Engineer: The target is a 4'-phosphopantetheinyl transferase family protein from Hyphomicrobiales: MSRADRAPLWPFGVVGSISHSLSECGAVAGRSSSVLALGLDIEDDEPLGADLLPIICTPTEMERSGSSSRFGPKLIFVIKEAVYKSSAPSTGAFLDFQDVCVRTNDESGSFEAEIGNSEKPMSFGSRTINGIYLPFAGGIIALAARFR

The starting binder is an antibody Fv: VH: DVQLQESGPSLVKPSQTLSLTCSVTGDSVSIFPQSWIRKFPGNRLEYMGYVDHDGDTNYNPSLKSRISITRDTSKNQYYLDLNSVTTEDTATYYCANRGQRYWGQGTLVTVSA VL: DIVLTQSPATLSVTPGNSVSLSCRASQSVDDFLHWYQQKSHESPRLLIKASDELLSGIPSRFSGSGSGTDFTLSINSVETEDFGMYFCQQLFEDSATFGGGTKLEIK

Predicted structure:
Amino acid sequence: MSRADRAPLWPFGVVGSISHSLSECGAVAGRSSSVLALGLDIEDDEPLGADLLPIICTPTEMERSGSSSRFGPKLIFVIKEAVYKSSAPSTGAFLDFQDVCVRTNDESGSFEAEIGNSEKPMSFGSRTINGIYLPFAGGIIALAARFR
Amino acid sequence: DVQLQESGPSLVKPSQTLSLTCSVTGDSVSIFPQSWIRKFPGNRLEYMGYVDHDGDTNYNPSLKSRISITRDTSKNQYYLDLNSVTTEDTATYYCANRGQRYWGQGTLVTVSA
Amino acid sequence: DIVLTQSPATLSVTPGNSVSLSCRASQSVDDFLHWYQQKSHESPRLLIKASDELLSGIPSRFSGSGSGTDFTLSINSVETEDFGMYFCQQLFEDSATFGGGTKLEIK
Repeated sequence: MSRADRAPLWPFGVVGSISHSLSECGAVAGRSSSVLALGLDIEDDEPLGADLLPIICTPTEMERSGSSSRFGPKLIFVIKEAVYKSSAPSTGAFLDFQDVCVRTNDESGSFEAEIGNSEKPMSFGSRTINGIYLPFAGGIIALAARFR
Repeated sequence: DVQLQESGPSLVKPSQTLSLTCSVTGDSVSIFPQSWIRKFPGNRLEYMGYVDHDGDTNYNPSLKSRISITRDTSKNQYYLDLNSVTTEDTATYYCANRGQRYWGQGTLVTVSA
Repeated sequence: DIVLTQSPATLSVTPGNSVSLSCRASQSVDDFLHWYQQKSHESPRLLIKASDELLSGIPSRFSGSGSGTDFTLSINSVETEDFGMYFCQQLFEDSATFGGGTKLEIK
């Protein structure tokens, strides 16, 4: 059964996220009493096409990626997809890549994502979403979490 | 430039499956969610659902039993299947992406005996 | 489902005057509300996302405001090209419902 035909059903009191690449799949869950939403993304480590860089990455992110990260813009993509999935209910489908600015700490494998215009109040909780990422053989995984 | 184009039959008989294709140029269907919206006679719009970058779907609950949205990333296309149609499914069908920033031109589908 | 009630259903205006279009939600949608314009024989056009974020390429005479249940689209100094249908859409829940629309027509 294709997951494309069904939304996942979570038990009462649980929030979660599922993701897969061509070779890997994963799931994460948390208690809804502590966690507002989760976003999990798993992707292969194939570099982004050059024409996608200015679509996916902000100018600030492209500057940082060119100087520090071994995964560069692909990591930014994976993180932003995890951030989108942590946006609930349909909000993530309507965020633009340019509305999110990601900072990573390669030593800790953590990230911080800022959403929206810095002068505009956020209507859906924090304007900052935190998470972790982990490279693995052939891919990258990112997990975004929004806490109550 | 992002462009979307709907294609498929303009006439479908009741109880059949309505099947439409959206062809996308200037954007990849593996990046942003891809959605379907329809407009009924009388100017009423209905959001039908989307398929995301992982191939996962989210549907309007009113259609969940009859709808399927799928994609083919190698063709840069995505699809709508709506089962068991009635004359009340007569509408102009639009595909859209990037949070409905870009829309196709729409295709009128008439459900009639 | 969250119901969006748009008022008025029809708004007649002389070009050069300003107007406000109302969208009221049956429950809070925070700021997850988009505004669209649809002219005759055209596809809908996204004008404003997230209540008040004007899209690139949309004239600055358009603005949006509101949060929770009450939202407003304002058009300052209406031009002849602005006549048509205007729809709001909530993106808070999976139904992602549209309002019934407001027709903006020449007086």

How does it sit?

Analyst: All structures and binding effects here are computed, not measured, and may be mistaken. HC and LC mark the binder's heavy and light chains, each numbered sequentially. HC I31 and F32 rest on a hydrophobic target patch formed by L52, I55, F77 and F97. HC H53 meets an acidic cluster, while HC Q100, LC H34 and LC L91 surround target F94.

Engineer: HC Y59 grazes target A4, and LC D94 grazes target P89 and S90. What happens with HC Y59N and LC D94L?

Analyst: Binding probably stays level, so the start remains the working design. The asparagine has no lasting contact, and the leucine stays peripheral.

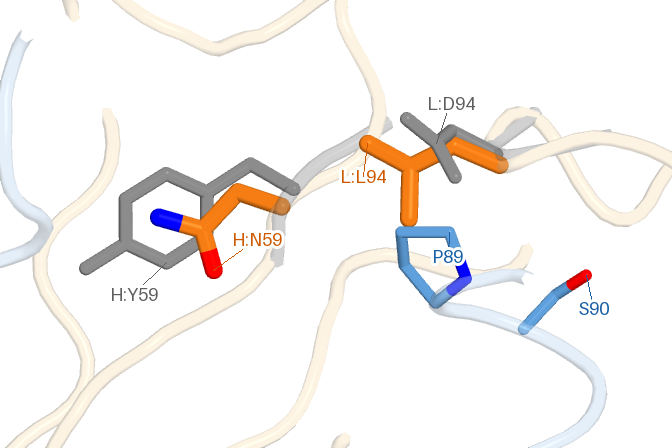
LC D94L and HC Y59N with target P89 and S90, showing old side chains in gray, new ones in orange and target residues in blue. Dashes in these pictures mark polar contacts in a single prediction; the text counts only contacts that most of the models share.

Engineer: In CDR-L3, LC L91 leans on target F94, and LC F92 skims target P89 and S90. Do LC L91I and F92L make it bind better?

Analyst: No, predicted binding stays about the same. Isoleucine keeps the packing, and new backbone hydrogen bonds to target T91 and S90 bring no evident gain.

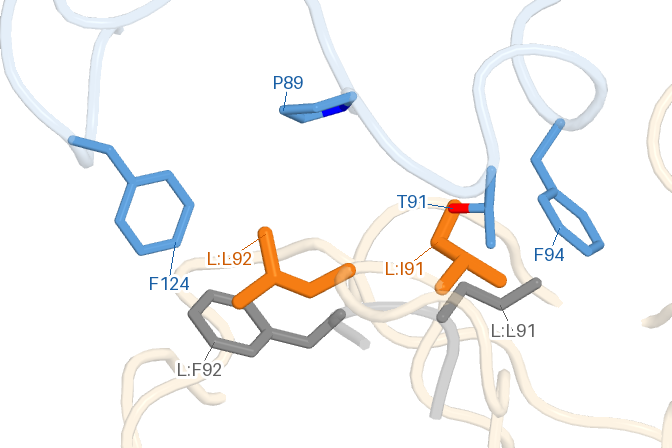
LC L91I and F92L with target P89, T91, F94 and F124.

Engineer: HC I31, in CDR-H1, nestles against target L52, F77 and F97. Summarise the consequence of HC I31T with the peripheral LC D94R.

Analyst: Greatly reduced predicted binding, with no reliable placement on the target. Small, polar threonine likely suits the hydrophobic patch poorly, though the arginine may contribute.

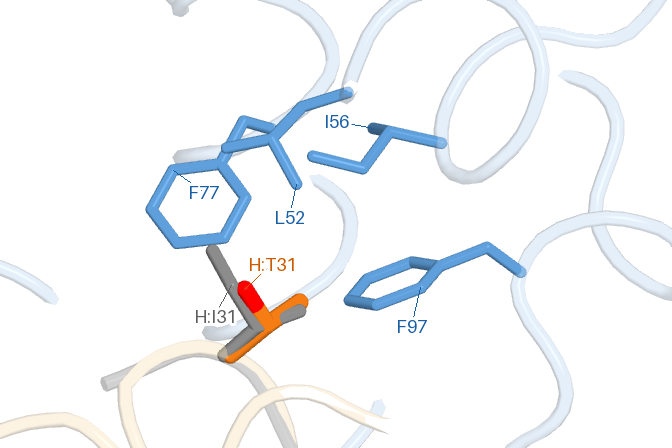
HC I31T with target L52, I56, F77 and F97.

Engineer: LC D31 hydrogen-bonds to target S123. Does LC D31I, with HC I31V at the patch, strengthen binding?

Analyst: No, modelled binding is about the same. Valine contacts target I56, F77 and F97, and the new isoleucine meets target K120. The patch seems to tolerate a smaller hydrophobic residue.

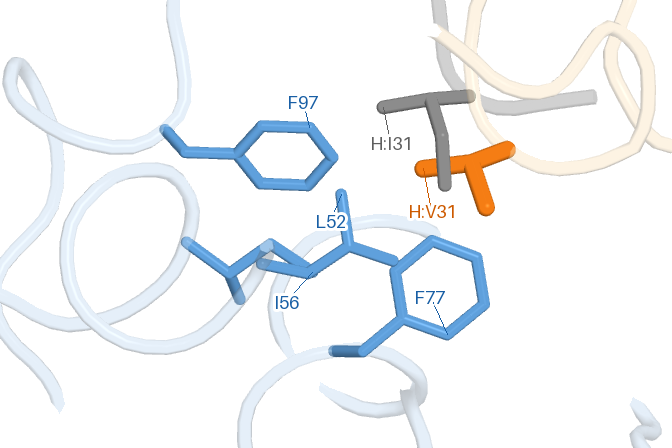
HC I31V with target L52, I56, F77 and F97.

Engineer: What happens with HC I31N at the patch and LC D94N at the periphery?

Analyst: Binding probably deteriorates sharply, and no dependable bound structure emerges. As with threonine, polarity in the patch is a plausible cause, but both variants also mutate LC D94.

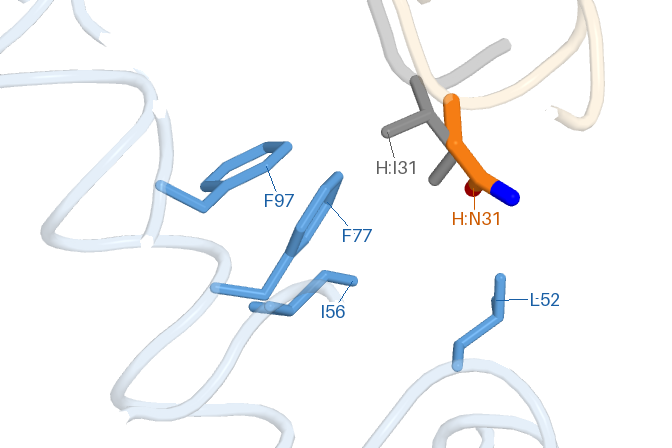
HC I31N with target L52, I56, F77 and F97.

Engineer: HC R98, in CDR-H3, brushes target I55. Does HC R98V, with HC I31W at the patch, improve binding?

Analyst: No, it is predicted to bind worse. The binder shifts, tryptophan lies against target L48, L52 and F77 but misses F97, and valine finds no stable partner. The ring may be too bulky, or the lost arginine may matter.

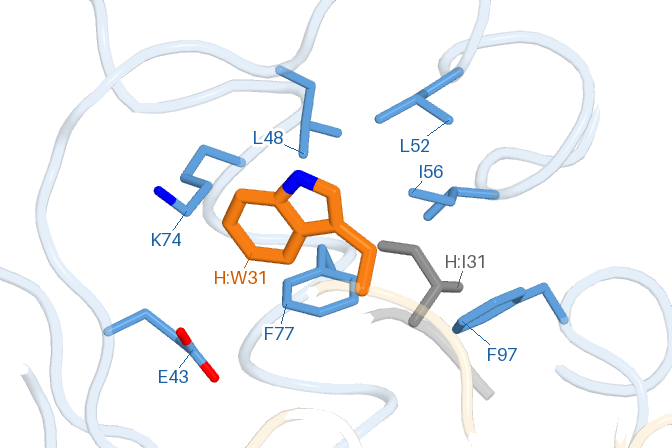
HC I31W with target residues including L48, L52, F77 and F97.

Engineer: HC H53, in CDR-H2, hydrogen-bonds to target D41, E43 and E81, while LC D30 has no regular contact. Summarise HC H53K with LC D30E.

Analyst: Essentially unaltered predicted binding. Lysine forms salt bridges with those acids, and the glutamate stays unengaged. The cost of burying charge may offset the attraction.

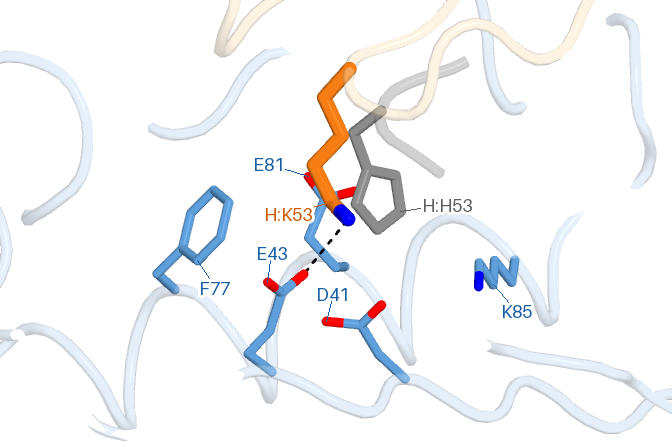
HC H53K with target D41, E43, F77, E81 and K85.

Engineer: LC F32 rests on target T91 and F124, and LC D52 just reaches target K120. Do LC F32I and D52E strengthen binding?

Analyst: No, computed binding hardly moves. Isoleucine only grazes target T91, glutamate holds no contact, and HC G99 gains a backbone hydrogen bond to target A93. The aromatic ring seems dispensable.

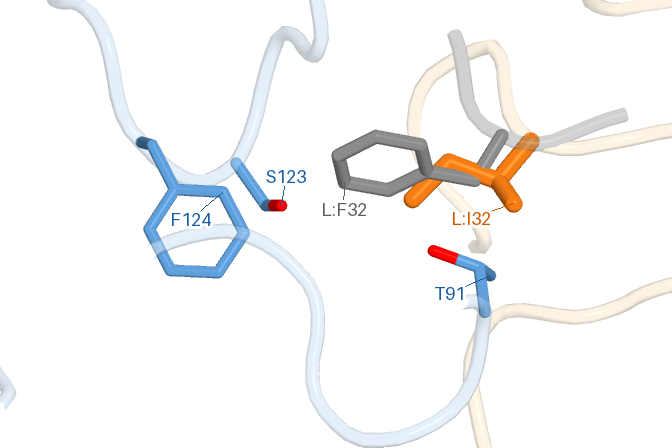
LC F32I with target T91, S123 and F124.

Engineer: HC Q100 lies against target F94, and LC E53 sits near the like-charged target D99. What happens with HC Q100L and LC E53T?

Analyst: Binding probably stays level. Leucine preserves the packing, and threonine removes the charge without making a lasting contact, suggesting that the repulsion costs little.

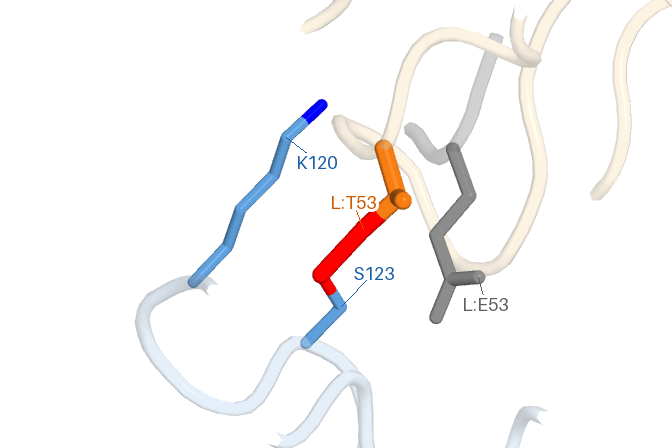
LC E53T with target K120 and S123.

Engineer: Does HC Q100F, beside target F94, with LC F32H, beside target T91 and F124, make it bind better?

Analyst: No, expected binding stays similar, and the working design is still the start. The binder shifts, phenylalanine meets target F94, and histidine skims target S90 and F124. HC position 100 appears permissive.

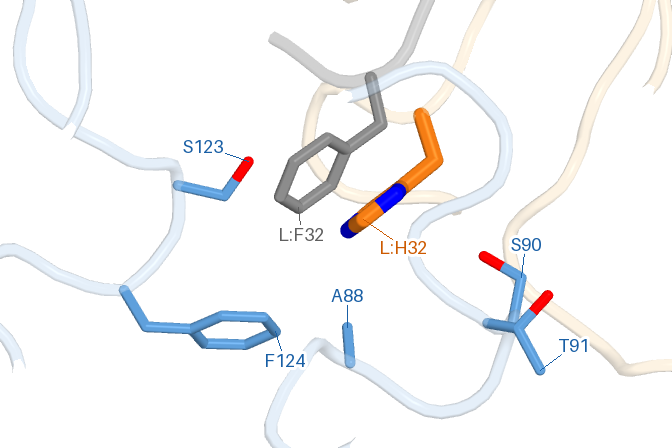
LC F32H with target A88, S90, T91, S123 and F124.

Engineer: Summarise LC L91I with LC D94M, where the old residues press on target F94 and graze target P89 and S90, respectively.

Analyst: Enhanced predicted binding, so both enter the working design. The binder repositions, with methionine against target S90. Isoleucine keeps target F94, which LC Q89 also reaches. Backbone hydrogen bonds link LC I91 and F92 to target S90, and HC G99 to target A93. A closer fit along this stretch may explain the gain, but neither mutation is tested alone.

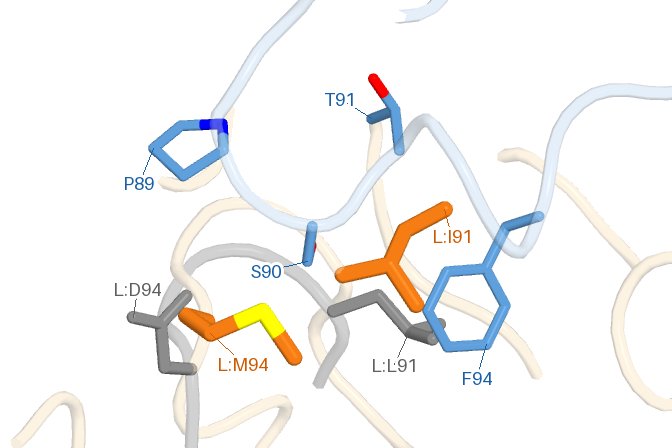
LC L91I and D94M with target P89, S90, T91 and F94.

Engineer: In CDR-H1, HC F32 contacts target I55 and F97, and HC P33 contacts target A93. Do HC F32G and P33Y strengthen binding?

Analyst: Yes, predicted binding strengthens, and both join the working design. The binder shifts again, losing some of its recent contacts. The glycine backbone hydrogen-bonds to target E81, tyrosine covers target Y84, G92 and A93, and HC D27 takes over against target I55. Glycine may give the loop freedom to seat the tyrosine, though their contributions cannot be separated.

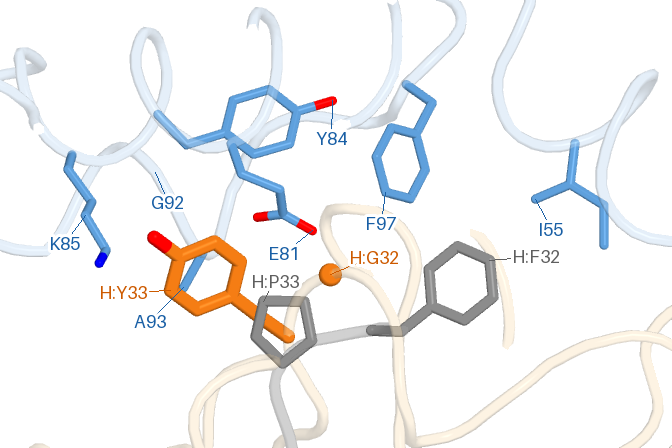
HC F32G and P33Y with target residues including I55, E81, Y84, G92 and A93.

Engineer: HC S28 brushes target L52, and HC G99 lightly touches target A93 through D96. What happens with HC S28D and G99N?

Analyst: Binding probably deteriorates greatly. Asparagine hydrogen-bonds to target D96, but the bonds from HC G32 to target E81 and HC Q100 to target A93 disappear, as does the HC D27 packing. A side chain replacing glycine may crowd CDR-H3, or the aspartate's charge, still beside target L52, may be unwelcome.

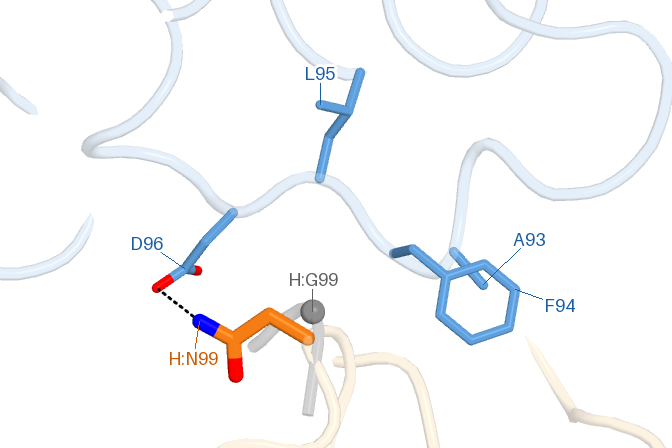
HC G99N with target A93, F94, L95 and D96.

Engineer: LC D52 now forms a salt bridge with target K120, and LC I91 rests on target F94. Do LC D52Y and I91V improve binding?

Analyst: No, predicted binding stays about the same, so the working design stands. Tyrosine lies along target K120 and hydrogen-bonds to the target P121 backbone. Valine keeps target F94 and adds a backbone bond to target S90. These gains may simply balance the lost salt bridge and some lost HC packing.

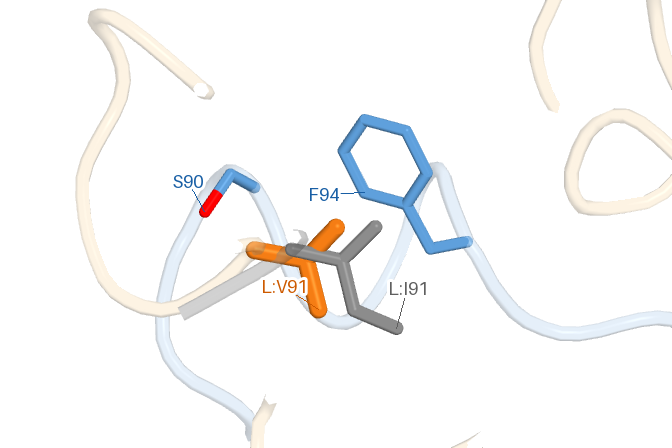
LC I91V with target S90 and F94.

Engineer: Which design comes out best?

Analyst: The one carrying HC F32G and P33Y with LC L91I and D94M. It is predicted to bind far better than the start, with moderate confidence in its interface: VH: DVQLQESGPSLVKPSQTLSLTCSVTGDSVSIGYQSWIRKFPGNRLEYMGYVDHDGDTNYNPSLKSRISITRDTSKNQYYLDLNSVTTEDTATYYCANRGQRYWGQGTLVTVSA VL: DIVLTQSPATLSVTPGNSVSLSCRASQSVDDFLHWYQQKSHESPRLLIKASDELLSGIPSRFSGSGSGTDFTLSINSVETEDFGMYFCQQIFEMSATFGGGTKLEIK

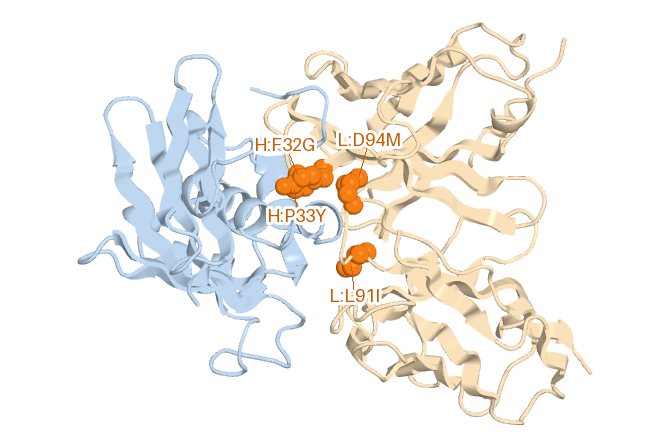
The final complex, with the target pale blue, the binder pale orange and mutated side chains as orange spheres.

Engineer: What does this target want from a binder?

Analyst: The predictions favor isoleucine or valine at HC 31 against target F77 and F97, and glycine with tyrosine at HC 32 and 33, reaching target E81 and Y84. Histidine or lysine at HC 53 suits the acidic cluster. Target F94 takes an aliphatic residue at LC 91, best as isoleucine paired with methionine at LC 94, plus glutamine, leucine or phenylalanine at HC 100. With the caveat that every mutation has a partner, the predictions argue against polar or very bulky residues at HC 31, and for leaving HC S28, R98 and G99 alone.